Nanobody mutations against the bacterial phosphatase Stp, one mutant at a time

The target is Stp, a serine/threonine phosphatase from bacteria, and the binder is a nanobody; residues are numbered sequentially along each chain.

Target: MHLSQALTHRGTVREINEDAMLELPHIGIWVVADGMGGHAAGDVASQLVIDNIQQAVDGLSPELISVDILKLALQNSNTQLQQMSQTDFEGKVAGSTVVVLWLFQGDYHLLWVGDSRIYLLRQQKMTMITKDHSQVNDMVDEGLLAAEDAESHPLANVITRAVGVDSQLDIDYRTGKVVEGDTFLLCSDGLNKELSDTEIEATINSGNIIDSGLALLHASLVRNARDNVTCILVKNTQVTSGLSSKDISESNDDFDKTIPVFI

Starting nanobody: QVQLQESGGGLVQAGGSLRLSCAASGSISSIASMGWYRQAPGKQRELVAAINTGGDTLYANSVKGRFTISRDNAANTVYLQMNSLKPEDTAVYYCNVLIMDGSGSIDDYWGQGTQVTVSS

Backbone model:
């Protein structure tokens, strides 16, 4: 079982919280969605994304969950939001970002749309393992902007993909191996607008995930958080496996020898 | 729905001590954090100290070693012992309580503020 801490706060400026989040530690799924749209349509959009993911996996054995099921839930959310734009929002767009973390059998699986982020902290080093769907990142990819200039650019907050915006939804996907002691951070951009990656890394390194989550929130409130602030910290915990088939070229068998005490 | 009762501010000479207290009452099913922020004239609000449900503490660098936060769980009361006070500590101090529901949603509650004035 994985240990996680999820926090969401309206921020000091916004009147409502249009972020939504999902914790399903028993099947290894976590989600952050950052809603957008006028007249509270953003909170409907982010919650719809969360609800569709939860419904898609509800009651399934973990072995029956797949990347395709998660992608289908996001595609259904996209279709539903476009229909609601016509029926409920008078043709105005309501959309949401999404980041999904799925941990299963020693692998992480990421799905994302928009500029919400997933970071990996491994051996005290934090790395962003998603890539924002943003105008500045498109400009960098096209050679029109230097990568070091992207974060300070006037258009840095302009996103190029969201659930519910286009009839075709391009969902990015990444997978990799999970190592003992890995910590994942899922967040909406309200966190990284106020805190640098260096500050976030230092905060997570200084405590357990519960204390780190509260510290990140307090730091955001100190800076008069302009947007909704949402984060989930996920700590990978070791479990004993009967699996013995490892490709070992080095001494890489920690999980087969010991069982840590869960807290 | 949550009520905060602050006490302990006032005027003190530099090098002196004060103790702030803040008692929370009402619909307080799950307190995640209690503590203080402060705001001096012409400055932005800053965190002074906080204590979470597990007893772990956070301090601003400017107050480490001089201020101590503690709490009485039975009374839902948090204390800030402020020693070796400096004129720079002059500010309005606001009690802050974070309440987390079962979904991880945080509501924040604030006291009306207590003036602390440190004279040279």
């Amino acid at each position: 079982m994985h240990l996680s801490q999820a926090l969401t706060h309206r921020g000091t400026v916004r009147e409502i919280n249009e972020d939504a989040m999902l914790e399903l530690p028993h099947i290894g799924i976590w989600v952050v969605a950052d809603g957008m749209g006028g007249h509270a349509a953003g909170d409907v959009a982010s919650q719809l994304v969360i609800d569709n993911i939860q419904q898609a996996v509800d009651g399934l054995s973990p072995e029956l969950i797949s990347v395709d099921i998660l992608k289908l839930a996001l595609q259904n959310s996209n279709t539903q939001l476009q229909q609601m734009s016509q029926t409920d929002f008078e043709g105005k767009v309501a959309g949401s970002t999404v980041v999904v973390l799925w941990l299963f059998q020693g692998d992480y699986h990421l799905l994302w749309v928009g500029d919400s982020r997933i970071y990996l902290l491994r051996q005290q080093k934090m790395t962003m393992i998603t890539k924002d769907h943003s105008q500045v990142n498109d400009m960098v990819d096209e050679g029109l902007l230097a990568a070091e200039d992207a974060e300070s650019h006037p258009l840095a907050n302009v996103i190029t993909r969201a659930v519910g915006v286009d009839s075709q939804l391009d969902i990015d996907y990444r997978t990799g191996k999970v190592v003992e002691g890995d910590t994942f951070l899922l967040c909406s951009d309200g966190l990284n607008k106020e805190l640098s990656d260096t500050e976030i890394e230092a905060t997570i390194n200084s405590g357990n995930i519960i204390d780190s989550g509260l510290a990140l929130l307090h730091a955001s409130l100190v800076r008069n958080a302009r947007d909704n602030v949402t984060c989930i910290l996920v700590k990978n915990t070791q479990v004993t496996s009967g699996l013995s088939s490892k490709d070992i070229s080095e001494s890489n068998d920690d999980f087969d020898k010991t069982i840590p005490v869960f807290i | 729905q949550v009520q905060l009762q602050e006490s302990g501010g006032g005027l003190v000479q530099a090098g002196g001590s004060l103790r702030l207290s803040c008692a929370a009452s009402g619909s307080i099913s799950s307190i995640a954090s209690m503590g203080w922020y402060r705001q001096a004239p012409g400055k932005q609000r800053e965190l002074v100290a906080a204590i979470n449900t597990g007893g772990d503490t956070l301090y601003a660098n400017s107050v480490k070693g001089r201020f101590t936060i503690s709490r009485d769980n039975a009374a839902n009361t948090v204390y800030l012992q402020m020693n070796s006070l400096k004129p720079e500590d002059t500010a309005v101090y606001y009690c802050n309580v974070l309440i987390m529901d079962g979904s991880g949603s945080i509501d924040d509650y604030w006291g009306q503020g207590t003036q602390v004035t440190v004279s040279s």

Every structure here is a computer model, and every verdict on binding is a prediction scored from such a model, not a laboratory measurement.

The first mutant changes three neighbours in the nanobody's CDR3 loop, S103V + G104L + S105G, with the starting design as the parent sequence. It is expected to be a much weaker binder. In the parent, the backbone of G104 hydrogen-bonds with the backbone of target T8, while S103 and S105 make only light contact with T8 and M21. In the mutant, the model finds no placement it can trust. The two bulky, greasy side chains may not fit where a serine and a glycine did, but the three changes can't be separated.

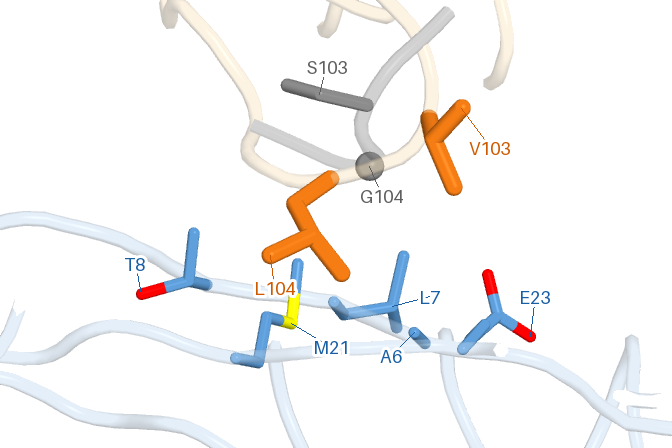
Close-up of G104L and S103V laid onto the earlier design's pose, with the old side chains in gray, the new ones in orange and target residues A6, L7, T8, M21 and E23 in blue. Each close-up shows one of several predicted models, with close polar atoms joined by dashes; the text goes by what most predictions agree on, which may be fewer bonds.

Next comes N96E + S105N, again in the starting design, at two CDR3 positions. This mutant also ranks far worse than the parent sequence. N96 only grazes target H218, and S105 only grazes T8 and M21, so little is there to lose. Still, the model can no longer place the nanobody with confidence. Those light contacts don't explain so large a drop, nor do they show which mutation matters more.

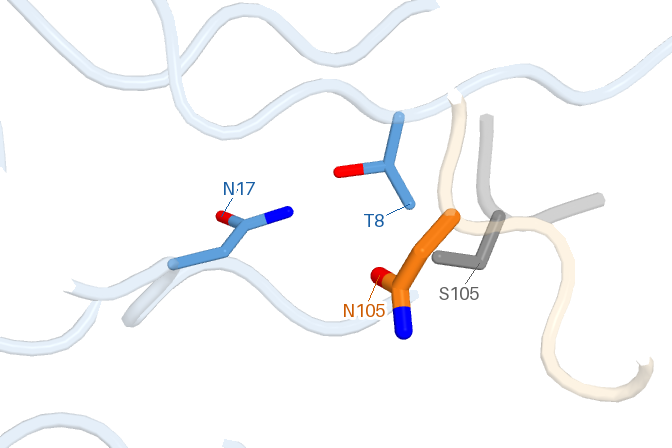
Close-up of S105N, with target residues T8 and N17.

G104M tests the CDR3 glycine on its own. The parent sequence stays ahead by a wide margin, and the mutant is expected to be a much weaker binder. G104 offers the target its backbone, bonded to the backbone of T8, and that pairing is not recovered in any reliable pose. Glycine has no side chain, so a long methionine probably asks for room that this tight spot lacks.

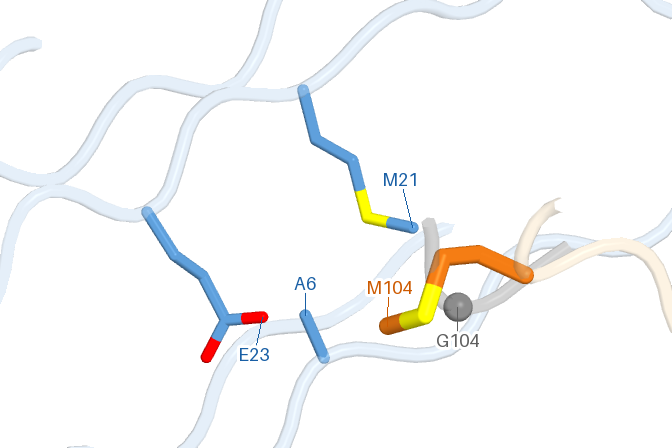
Close-up of G104M, with target residues A6, M21 and E23.

D56G moves to CDR2. This mutant is expected to be a much stronger binder, and it becomes the parent sequence. D56 lies against target D211, so two negative charges sit close together. Glycine removes one of them and keeps only light contact with D211 and K257. Relief of that repulsion is the likely reason, though the whole pose also shifts.

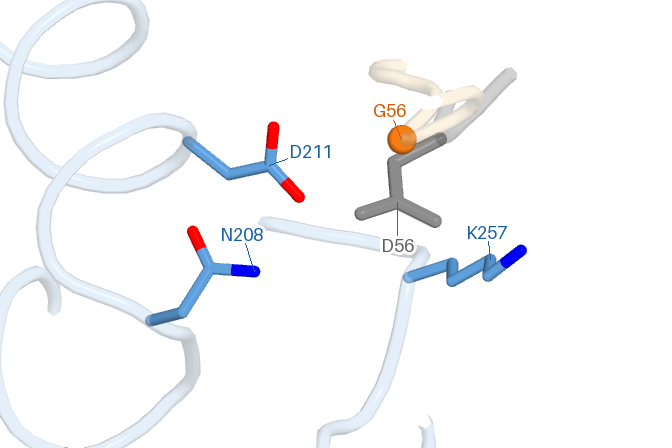
Close-up of D56G, with target residues N208, D211 and K257.

A32L, in CDR1, is built on the D56G parent. It ranks far worse, so A32 stays. The alanine only brushes target L214, a greasy residue that leucine might be thought to suit. Yet the model loses its confident placement. Leucine is larger, and in this particular pose it may simply be crowded.

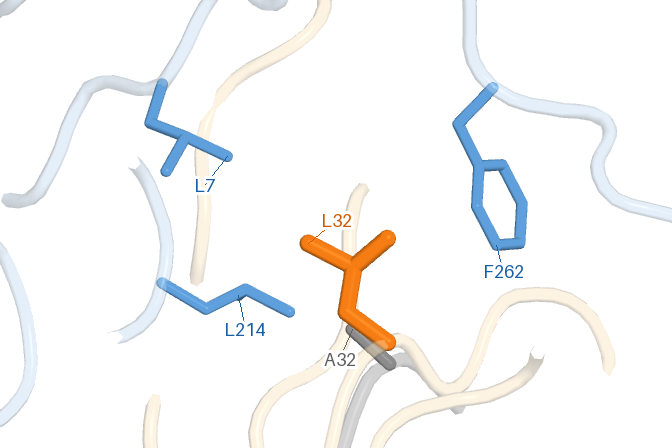
Close-up of A32L, with target residues L7, L214 and F262.

G104S returns to the CDR3 glycine with a much smaller replacement than methionine. It is again expected to be a much weaker binder than the parent sequence. The backbone bond to T8 is present before the change, and afterwards there is no dependable pose in which to find it. Even a small side chain seems unwelcome here, perhaps because glycine lets the loop take a shape that other residues resist.

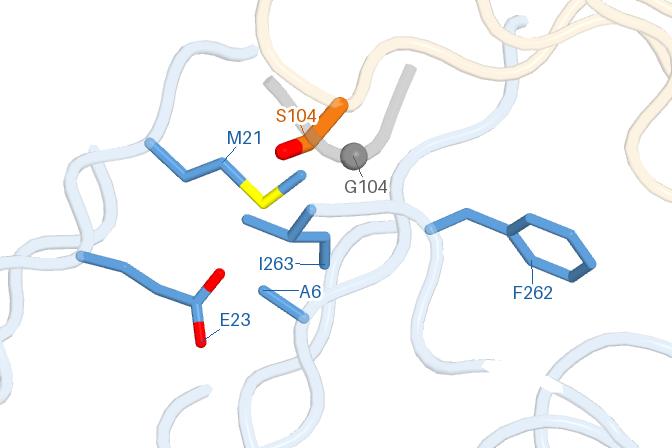
Close-up of G104S, with target residues A6, M21, E23, F262 and I263.

Y59G + M100R + I106V combines one CDR2 mutation with two in CDR3. The mutant ranks far better, and all three mutations are carried forward. Y59 barely meets T258 and V261, whereas G59 pairs its backbone with that of I259. M100 has only loose contacts, but R100 hydrogen-bonds to Q5 and to the backbone of A6, packs against L7 and forms a salt bridge with E23. V106 keeps the old packing on L7, H9 and L217, along with the backbone bond to T8. Arginine's positive charge suits E23, but the pose shifts and the gain can't be assigned to one mutation.

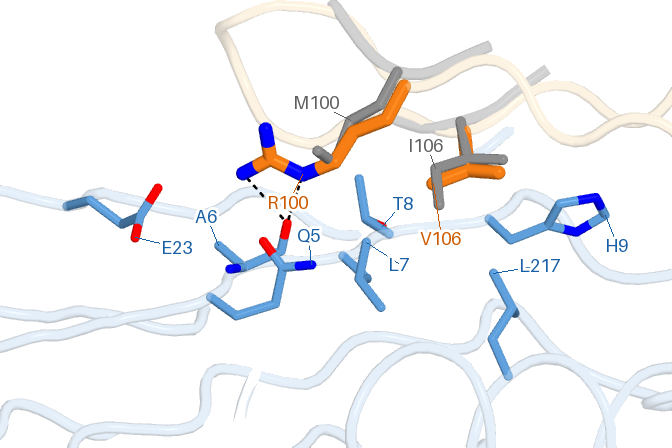
Close-up of I106V and M100R, with target residues Q5, A6, L7, T8, H9, E23 and L217.

L58Y + G59S alters two adjacent CDR2 residues. The mutant is expected to bind much more weakly than the parent sequence. L58 nestles among L214, A215, H218, I259 and V261, but Y58 keeps only a light touch on V261. G59 also loses its backbone bond to I259, leaving S59 with slight contact to P260. Tyrosine's larger, more polar side chain may fit the greasy patch poorly, though the serine could share the blame.

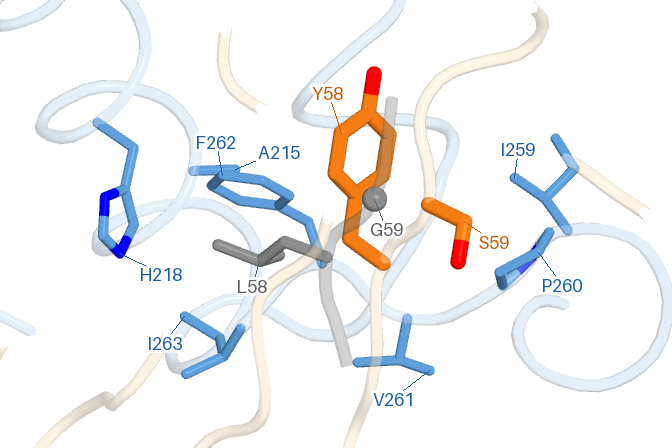
Close-up of L58Y and G59S, with target residues A215, H218, I259, P260, V261, F262 and I263.

L58R + G104W + S105A spans CDR2 and CDR3. It ranks far worse, and the parent sequence is unchanged. R58 still packs on L214 and A215 and gains a hydrogen bond to H218, but it loses its packing on I259 and V261. W104 keeps the backbone bond to T8, packs on A6, M21 and E23, and hydrogen-bonds to E23; A105 touches T8 as lightly as S105 did. The pose moves, however, and S33 loses its bond to H218 while A32 and L47 lose packing. The new contacts apparently don't repay those losses.

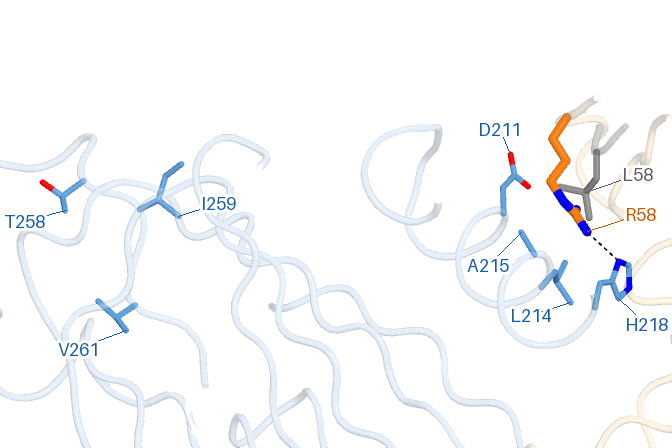
Close-up of L58R, with target residues D211, L214, A215, H218, T258, I259 and V261.

L98F + S103K + D108S makes three CDR3 changes. This mutant, too, is expected to be a much weaker binder than its parent. L98 packs on H218, D108 hydrogen-bonds to H9, and S103 hardly meets M21. None of these contacts survives in a trustworthy pose. Serine lacks aspartate's negative charge, which may matter beside H9, but the trio doesn't reveal which change does the damage.

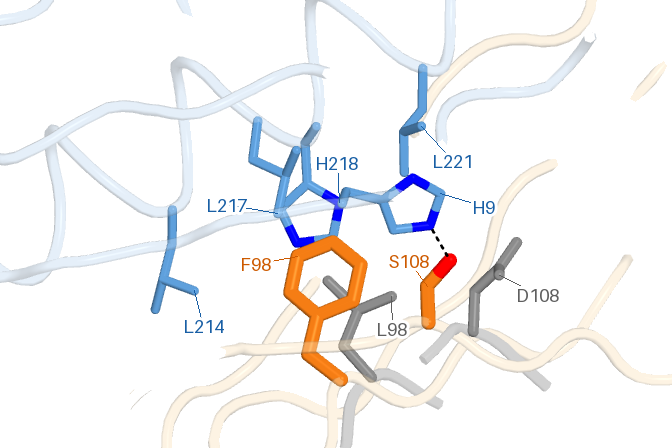
Close-up of L98F and D108S, with target residues H9, L214, L217, H218 and L221.

A50G + L58F stays within CDR2. The mutant ranks far below the parent sequence. A50 has only a light touch on H218, and G50 has no lasting contact. F58 still packs on L214, A215 and H218 but gives up I259 and V261, while A32 loses its packing on L214. Phenylalanine is greasy like leucine, so its different shape is the likelier problem at 58, if that mutation is the cause.

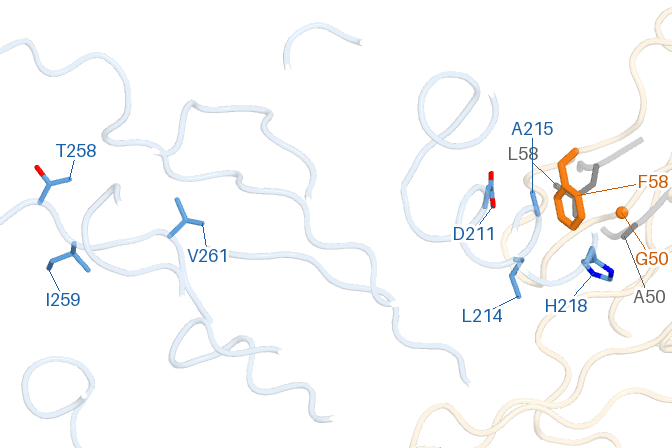
Close-up of L58F and A50G, with target residues D211, L214, A215, H218, T258, I259 and V261.

A32L + N52T pairs a CDR1 mutation with one in CDR2. It is expected to be a stronger binder, and both changes join the parent sequence. L32 packs on L214, as A32 does in this parent. T52 keeps the hydrogen bond to D211 and the packing on L214, and adds packing on D211. There are costs: R100 no longer packs on L7, and G104 loses its backbone bond to T8. A32L fared badly alone in an earlier parent, so its value seems to depend on the surrounding sequence and pose.

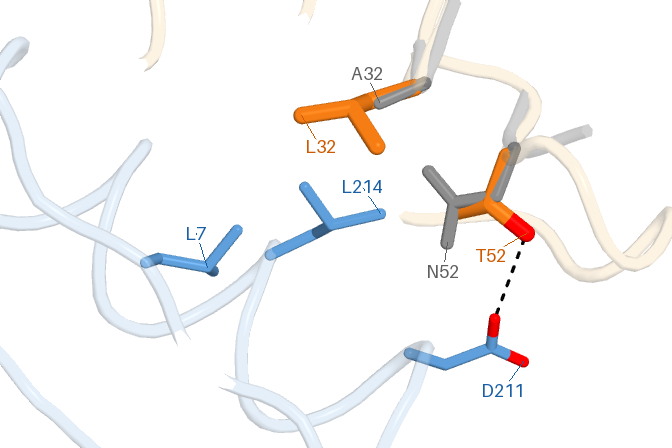
Close-up of N52T and A32L, with target residues L7, D211 and L214.

L32W + N96Y + S105E enlarges one CDR1 and two CDR3 side chains. The result ranks far worse than the parent sequence. Contacts do appear: W32 packs on L7 and L214, Y96 on H218, and E105 on T8 with a hydrogen bond to N17. G104 even regains its backbone bond to T8. But S33 loses its bond to H218, T52 its bond to D211, and R45 its bond to the backbone of L221. The added bulk may displace these polar contacts.

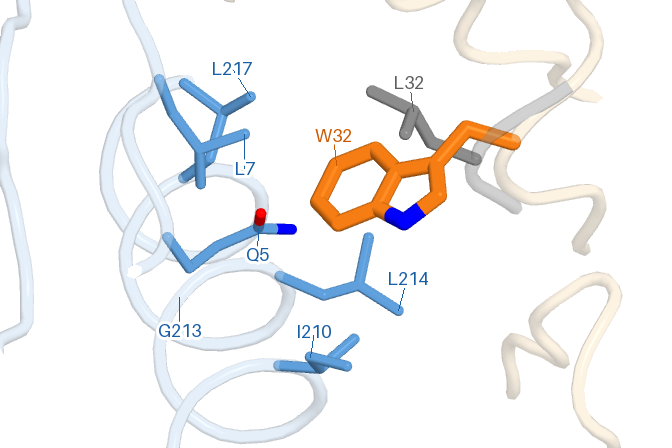
Close-up of L32W, with target residues Q5, L7, I210, G213, L214 and L217.

T52W + R100E changes CDR2 and CDR3 together. It is expected to be a much weaker binder, so T52 and R100 remain. W52 keeps the bond to D211 and adds packing on H218, but E100 has no steady contact where R100 bonded to the backbone of A6. Packing by E46 on I263 and L47 on H218 also goes, as does T57's bond to T258. Reversing the charge at 100, near the target's acidic E23, is a plausible part of the trouble.

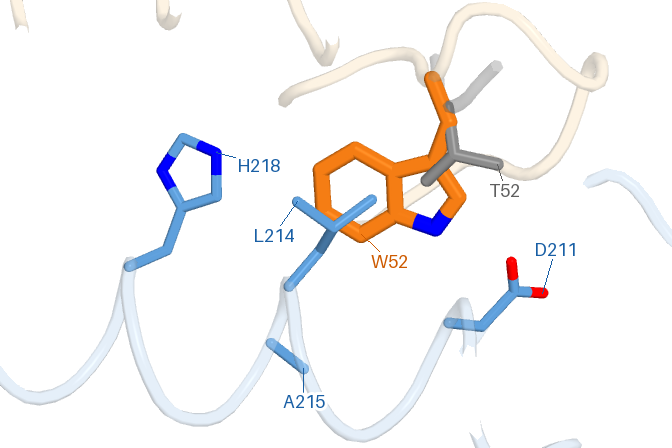
Close-up of T52W, with target residues D211, L214, A215 and H218.

T53F + V106H again joins CDR2 to CDR3. The mutant ranks far worse than its parent. F53 gains packing on I210 and L214, where T53 made only light contact with I210. H106 keeps the backbone bond to T8 and adds a side-chain bond to T8's backbone, but it loses packing on H9 and L217. Histidine is more polar than valine and probably suits this greasy contact less well.

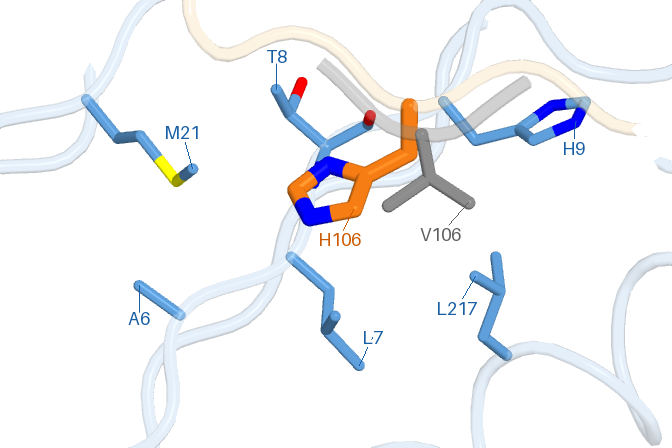
Close-up of V106H, with target residues A6, L7, T8, H9, M21 and L217.

T53L tests the CDR2 threonine alone. It ranks about level with the parent sequence and is not carried forward. T53 barely reaches I210, and L53 makes no steady contact at all, so it is reasonable that little changes.

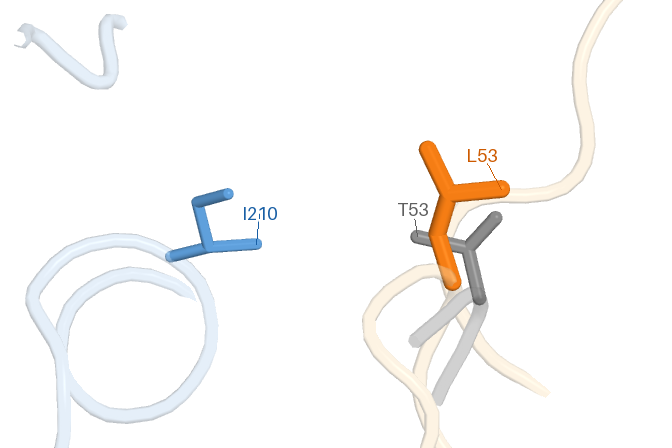
Close-up of T53L, with target residue I210.

The best design is therefore the A32L + N52T mutant, which also carries D56G, Y59G, M100R and I106V. It is predicted to bind much more strongly than the starting design.

Final nanobody: QVQLQESGGGLVQAGGSLRLSCAASGSISSILSMGWYRQAPGKQRELVAAITTGGGTLGANSVKGRFTISRDNAANTVYLQMNSLKPEDTAVYYCNVLIRDGSGSVDDYWGQGTQVTVSS

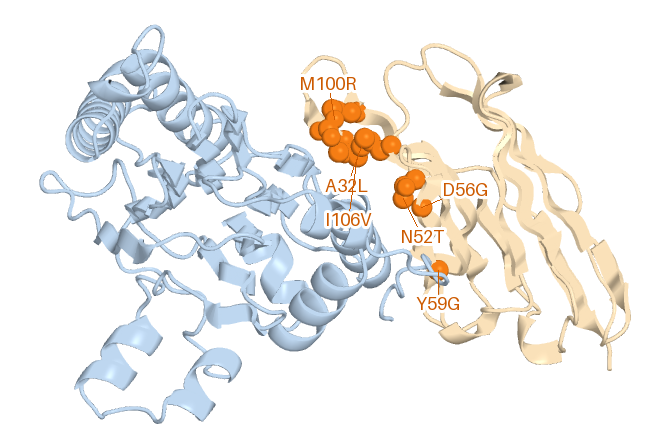
The whole final complex, with the target in pale blue, the nanobody in pale orange and the side chains that differ from the start as orange spheres.

What do the predictions favor against this target? In CDR2, keep leucine at 58 to cover L214, A215, H218 and I259; tyrosine, arginine and phenylalanine all appear in losing combinations. Avoid a negative charge at 56, beside D211, which is the clearest single-mutation lesson. A small polar residue at 52 can bond to D211, and glycine at 59 allows backbone pairing with I259 and V261.

In CDR3, keep glycine at 104. Methionine and serine each fail there alone, even though the final model lacks that residue's bond to T8, so the bond itself can't be the whole story. A compact greasy residue at 106 suits L7, H9 and L217, and arginine at 100 can reach the backbone of A6. Leucine at 98 and aspartate at 108 are worth keeping, though their replacements were tested only together.

In CDR1, leucine at 32 can cover L214 in the right context, while S33 bonds to H218, a contact missing from two of the weaker mutants. Above all, new contacts don't guarantee a better prediction if they disturb the ones already holding the interface together.